Side-chain swaps in a minibinder against C-type lectin domain family 11 member A-like

The target was C-type lectin domain family 11 member A-like, from Clupeocephala.

Target sequence: LCFLGCHKGRRLGYKCYLVYNNFEDYAGASRKCLERGGRMAMPRDRKEQEALADYVKSFFHPGNWPVWLGVNDLRSEGLYLFDDGTQVSYFQWRRHFLSSQPDGGKRENCVAMSSDDGDWWDHYCDRNMNYVCEFDDRVSL

Starting binder sequence: GPVKIDGLLSPEEQQEFQQEFFRYVAMKGMSPEEARQAFEDFLRDSPGALPPEFIEKMLRLIQ

Co-folded model of the target and the binder:
């Protein structure tokens, strides 16, 4: 199955990323990606993270906005899962002496990416922000 | 988040502090009131980390 709407997004091999410039909380964003036949973005390695981050940056530049990823530790604190239930093994947490992430503990269980540098931050899941969906040609819905 | 610094930050670290402080404010969606409180908490927890003229600049930028 080939995602036909990728001309509006960014292709990386079998995946297409498509940014949605409207505000949703995590659950709303997740639901909307599913309704469109995809998932919120689930970057599984450095290559995917870099392509996703480059695309998201190009969409929002010169601004810096948080963008939901399909990553959370809602089921068990500190155990990060993608929205499809698989375990996250590649992380891009912000590392800075003033702001290392995650820093929200049990209260911030959902993950957003910074549009200007691609680093990950934890957030309250009920915060409203832009989101990015992925559409993977290898995945049957 | 809250940070405690012992001693004066270098001019380079001060510039990095400013950049990262406002990135944190933006990424966490903080209001100007929340940002001011966070900065004042930093000043209380890290006395002497920033020179007075830099503190004045930060307070003006937060508003």
């Amino acid at each position: 199955l080939c995602f036909l709407g990728c001309h509006k997004g960014r292709r990386l091999g079998y995946k297409c990323y498509l940014v949605y410039n409207n505000f949703e909380d995590y659950a709303g964003a997740s639901r909307k990606c599913l309704e469109r036949g995809g998932r919120m973005a689930m970057p599984r390695d450095r290559k995917e993270q870099e392509a996703l981050a480059d695309y998201v940056k190009s969409f929002f530049h010169p601004g810096n906005w948080p963008v939901w990823l399909g990553v959370n530790d809602l089921r068990s604190e500190g155990l990060y899962l993608f929205d499809d239930g698989t375990q996250v093994s590649y992380f891009q947490w912000r590392r800075h002496f003033l702001s290392s992430q995650p820093d929200g503990g049990k209260r911030e269980n959902c993950v957003a990416m910074s549009s200007d540098d691609g680093d990950w931050w934890d957030h309250y899941c009920d915060r409203n922000m832009n989101y990015v969906c992925e559409f993977d040609d290898r995945v049957s819905l | 988040g809250p940070v405690k610094i012992d001693g004066l930050l270098s001019p380079e670290e001060q510039q990095e502090f400013q950049q990262e402080f406002f990135r944190y404010v933006a990424m966490k969606g903080m209001s100007p009131e929340e940002a001011r409180q966070a900065f004042e908490d930093f000043l209380r927890d890290s006395p002497g980390a920033l020179p007075p003229e830099f503190i004045e600049k930060m307070l003006r930028l937060i508003q």

All structures and effects on binding described here were predicted computationally rather than measured.

The first variant, M27Q in the binder's first helix, left predicted binding about unchanged. Methionine had rested against target P66, S114 and W121, with a backbone hydrogen bond to H123. Glutamine still lay against target P66 and W121 and formed hydrogen bonds with N64, S114 and H123. These bonds may only have repaid the cost of burying a polar amide. The starting design remained the running best.

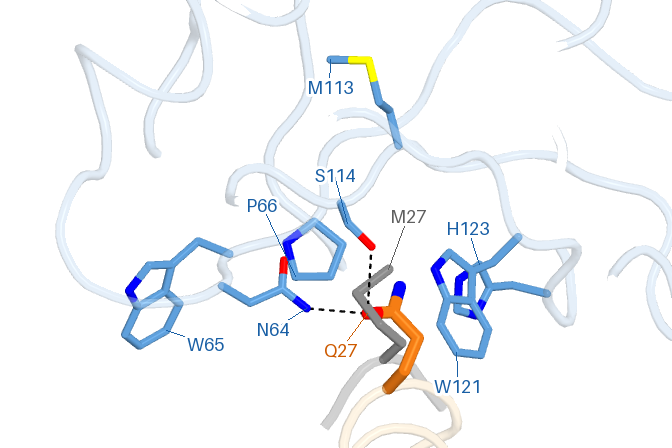
M27Q, with the old side chain in gray, the new one in orange and target residues, including N64, P66, S114, W121 and H123, in blue. Only one of the repeated predictions is pictured each time, with dashes for its possible hydrogen bonds; the text counts only contacts that most of the models share.

M27V, at the same position, was disfavored by the calculation. The model could not place this binder reliably, leaving no new contacts to examine. Since glutamine had been tolerated, the likely drawback was shape: short, branched valine may not reach the surface around target P66 and W121.

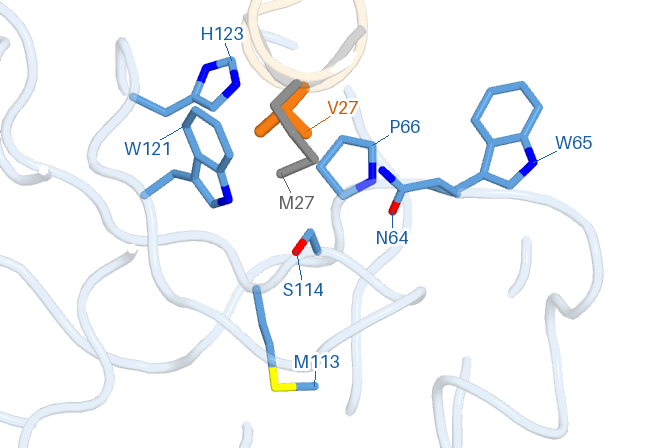
M27V beside target P66, S114, W121 and H123.

The swap E20Q, also in the first helix, was predicted to weaken binding greatly. Glutamate had formed a salt bridge with target R94 and a hydrogen bond with S99 while lying against H96 and L98. No dependable complex emerged with glutamine. Because the two side chains are nearly the same size, the result pointed to a need for negative charge opposite target R94.

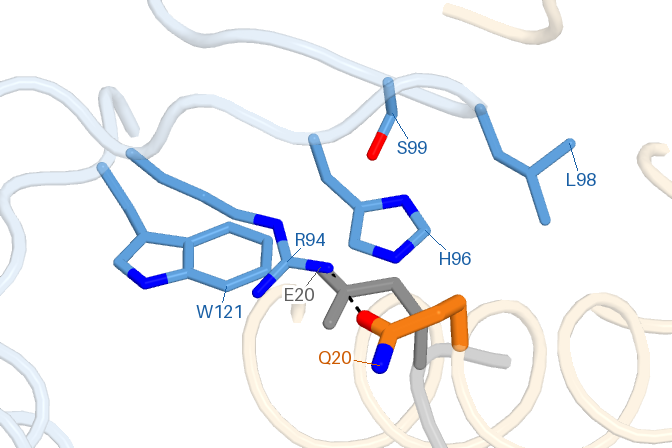
E20Q with target R94, H96, L98 and S99.

With K28R, the binder scored below the running best. This first-helix lysine had formed salt bridges with target D103, E108 and D122, donated hydrogen bonds to Q101 and the D122 backbone, and touched W121. Arginine preserved the charge, but the variant's position on the target was uncertain. Its broad guanidinium group may fit poorly in an acidic site that suits lysine's compact ammonium group.

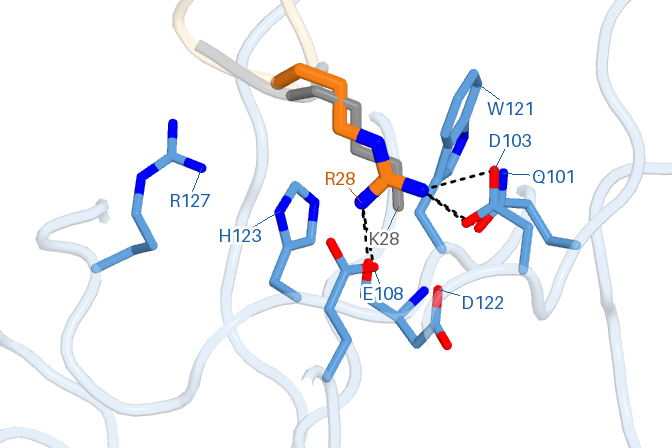
K28R among target Q101, D103, E108 and D122.

The next variant combined M27W with K28D, and predicted binding was sharply reduced. No trustworthy bound structure was obtained. Aspartate would bring negative charge to the target's acidic cluster, and tryptophan might crowd the space methionine had occupied by target P66 and W121, but the two effects could not be separated.

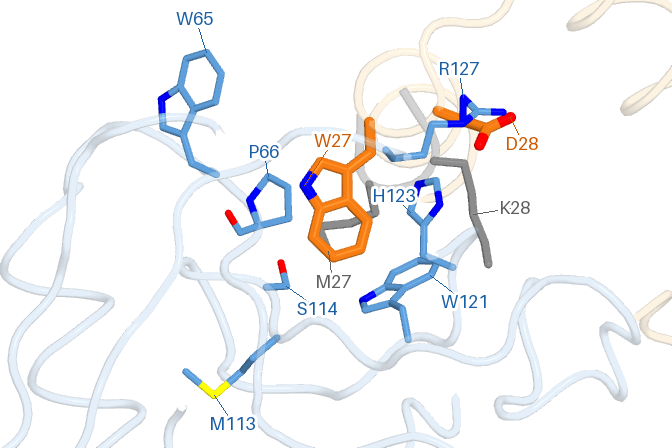
M27W and K28D with target P66, S114, W121, H123 and R127.

Y24R, in the first helix, scored about level with the running best. Tyrosine had lain against target S99 and W121 and hydrogen-bonded to D103. Arginine gave up the contact with target S99, but stayed against W121 and formed a salt bridge with D103. Either long side chain could apparently cover the tryptophan while offering the aspartate a polar partner. The swap was not carried forward.

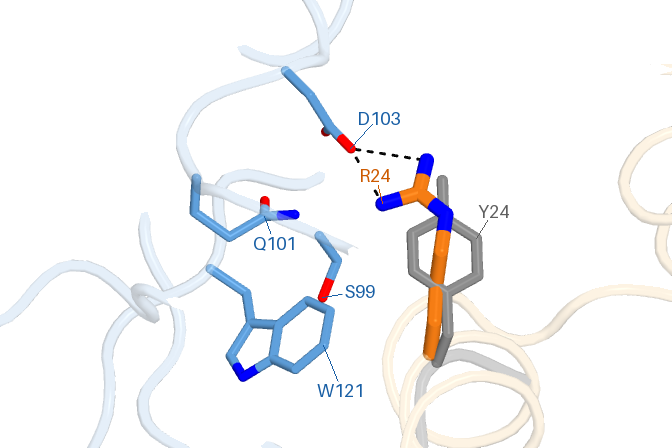
Y24R near target S99, D103 and W121.

The calculation was next applied to K28G, which it strongly disfavored. The binder had no well-defined placement. Glycine cannot supply lysine's salt bridges to target D103, E108 and D122, and it also tends to destabilize helices, so both lost contacts and added flexibility may have contributed.

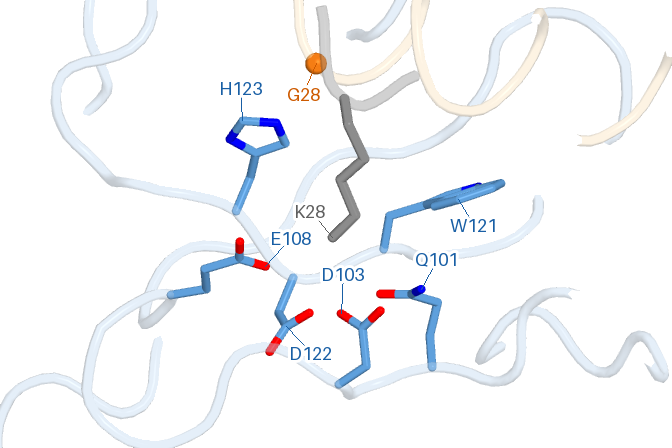
K28G with target D103, E108, W121 and D122.

R23Q, in the first helix, reduced predicted binding. Arginine had paired with target D116 and D117 and leaned on W121, although it also sat near the positive charge of target R94. The glutamine variant gave no reliable complex, but the outcome suggested that the salt bridges were worth more than any relief from repulsion.

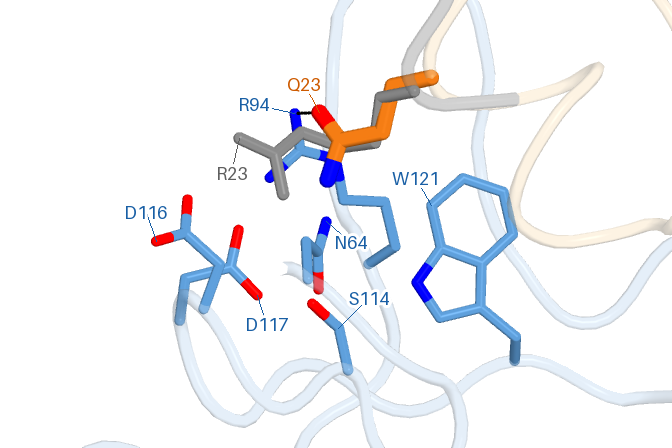
R23Q alongside target R94, D116, D117 and W121.

P2F, in the binder's N-terminal loop, was predicted to strengthen binding greatly. Proline had made no consistent contact, whereas phenylalanine settled against target L98. The neighboring backbone also engaged, with binder G1 hydrogen-bonding to target D103 and binder V3 to the main chain of target L98. Binder E16 no longer rested on target H96, and binder E20 lost its hydrogen bond to target S99. The benefit probably came from added nonpolar contact together with a loop freed from proline's constraint. This variant became the running best.

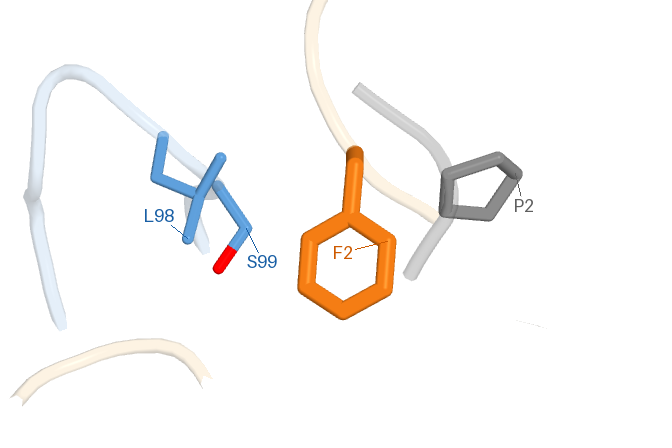
P2F beside target L98 and S99.

On that background, the first-helix pair E16A and E20L scored far below the running best. Binder E16 had touched target F97, while binder E20 had held the salt bridge to target R94 and contacted H96 and L98. With both carboxylates gone, the model found no convincing arrangement. Loss of the salt bridge was a plausible cause, although this variant alone could not apportion the effect.

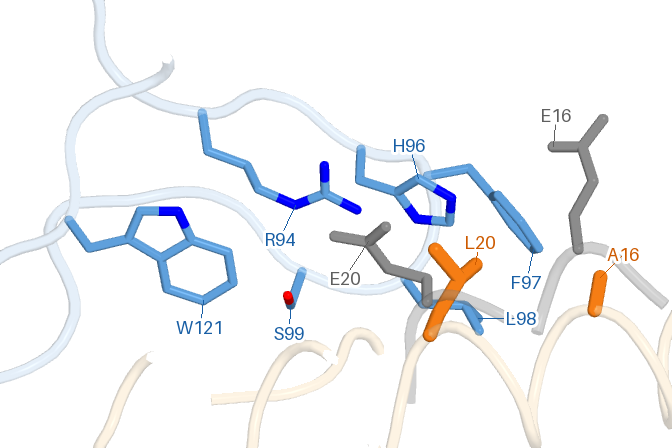
E16A and E20L with target R94, H96, F97 and L98.

F2H and Y24I together were heavily disfavored. Histidine did not maintain phenylalanine's contact with target L98, and the backbone hydrogen bonds from binder G1 and V3 disappeared. Isoleucine lay against target L98, S99 and W121 but could not hydrogen-bond to D103. Some earlier contacts returned, including binder I5 against target F97, evidently without compensating. Either swap could have accounted for much of the decline.

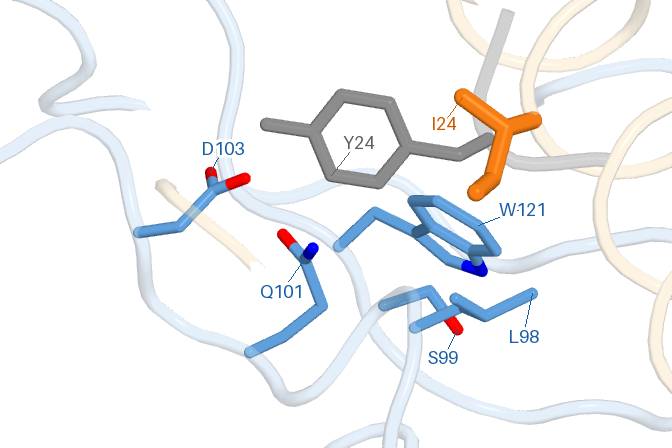
Y24I near target L98, S99, D103 and W121.

When E20L was made alone, predicted binding again fell steeply, so this swap did not need E16A to cause a large loss. The bound geometry was unresolved. Leucine could in principle cover target H96 and L98, but like glutamine it cannot form a salt bridge with R94, which reinforced the case for an acidic residue here.

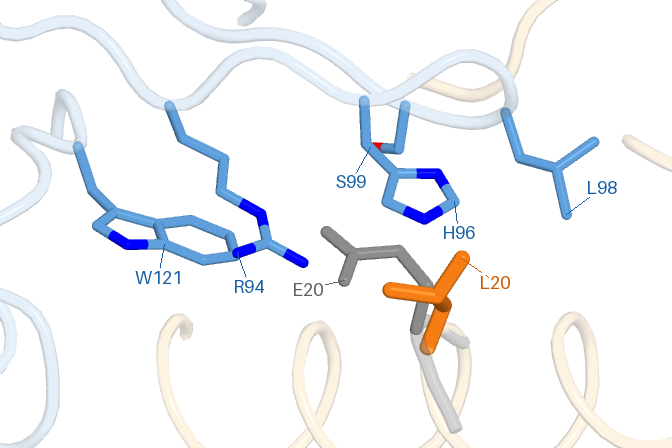
E20L among target R94, H96, L98 and S99.

A variant pairing Y24N with the second-helix swap F42V was predicted to bind much more weakly. Asparagine still touched target W121 but lost tyrosine's contacts with S99 and D103, and valine lost phenylalanine's contact with target L98. Binder E20 also came away from target L98, and binder K28 from target W121. Shortening both side chains seemed to loosen the interface, though their individual shares were unknown.

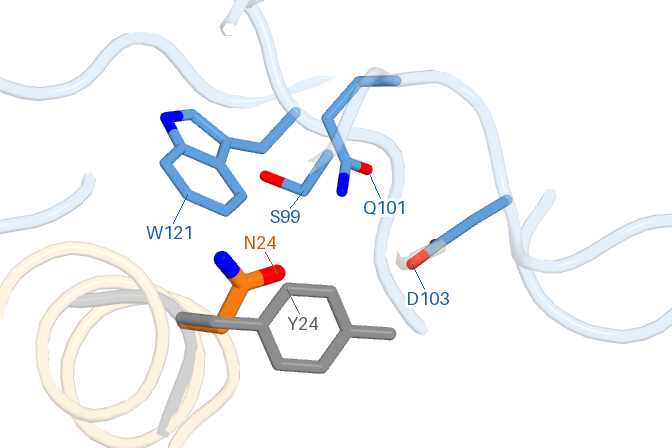
Y24N with target S99, Q101, D103 and W121.

E16D scored above the running best. In the P2F background, glutamate had contacted only target F97. Aspartate kept that contact and both touched and hydrogen-bonded to target H96, while binder I5 returned to target F97. As the charge was the same, the shorter side chain presumably positioned its carboxylate better for the histidine. E16D joined P2F in the running best.

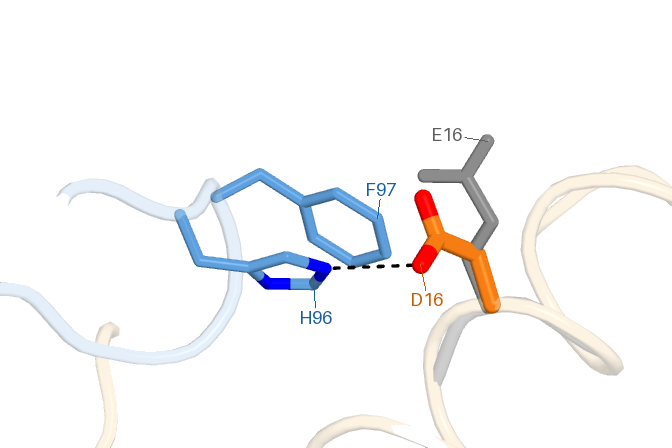
E16D beside target H96 and F97.

Adding G7R in the N-terminal loop and F42L in the second helix improved predicted binding. Neither glycine nor arginine at binder position 7 contacted the target consistently, and leucine only grazed target L98, where phenylalanine had made fuller contact. Target F97 gained a contact from binder F17 and lost one from binder I5. These changes did not clearly explain the improvement, and neither swap could be credited alone. Both were carried forward.

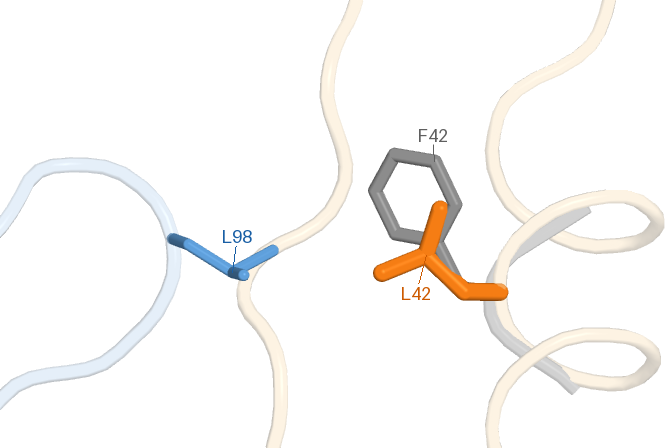
F42L next to target L98.

Y24N was then made alone on this running best, and the calculation strongly disfavored it. Tyrosine had lain across target S99, D103 and W121, with a hydrogen bond to D103. Asparagine remained against target W121 and hydrogen-bonded to S99, but no longer reached D103. Binder G1 and F2 lost their contacts with target S99, as did binder F17 with target F97, although binder M27 gained contacts with target N64 and W65. Given the earlier tolerance of arginine, position 24 appeared to need enough length to span target W121 and D103. The swap was not retained.

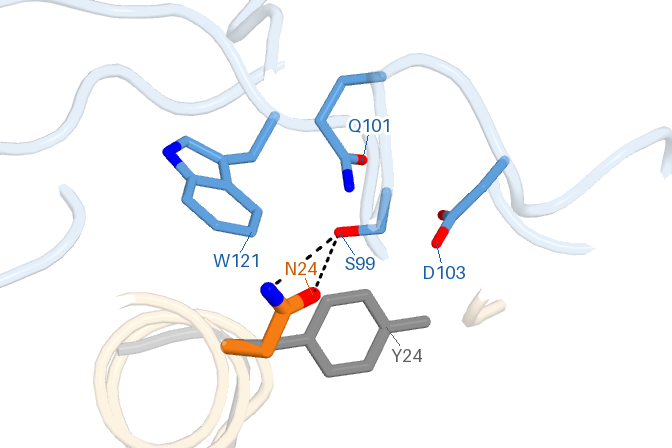
Y24N among target S99, Q101, D103 and W121.

The best design overall carried P2F, G7R, E16D and F42L. It scored far above the starting design, and its interface was modelled with confidence.

Final binder sequence: GFVKIDRLLSPEEQQDFQQEFFRYVAMKGMSPEEARQAFEDLLRDSPGALPPEFIEKMLRLIQ

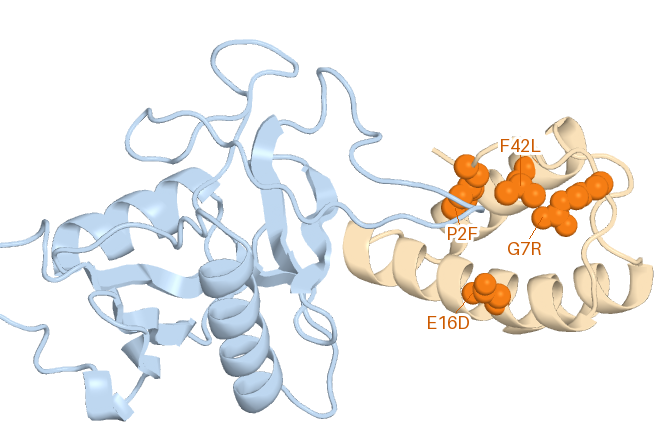
The whole final complex, with the target in pale blue, the binder in pale orange and the side chains that differ from the start as orange spheres.

Taken together, the predictions favored a binder whose first helix matched the target's charges: glutamate at position 20 for target R94, arginine at 23 for target D116 and D117, and lysine at 28 for target D103, E108 and D122. Around target W121 they favored long side chains. Binder position 24 was served by tyrosine or, in the starting background, arginine, both of which reached target D103. Binder position 27 likewise accepted methionine or glutamine against target P66.

Along the target loop from H96 to S99, the predictions preferred aspartate at binder position 16 beside target H96, and phenylalanine at binder position 2 against target L98, where binder V3 and F17 added nonpolar contact. Arginine at 7 and leucine at 42 were supported only as a pair. The changes to avoid, by these calculations, were removing the charge at binder position 20, 23 or 28, exchanging the lysine at 28 even for arginine, and shortening position 24 to asparagine or position 27 to valine.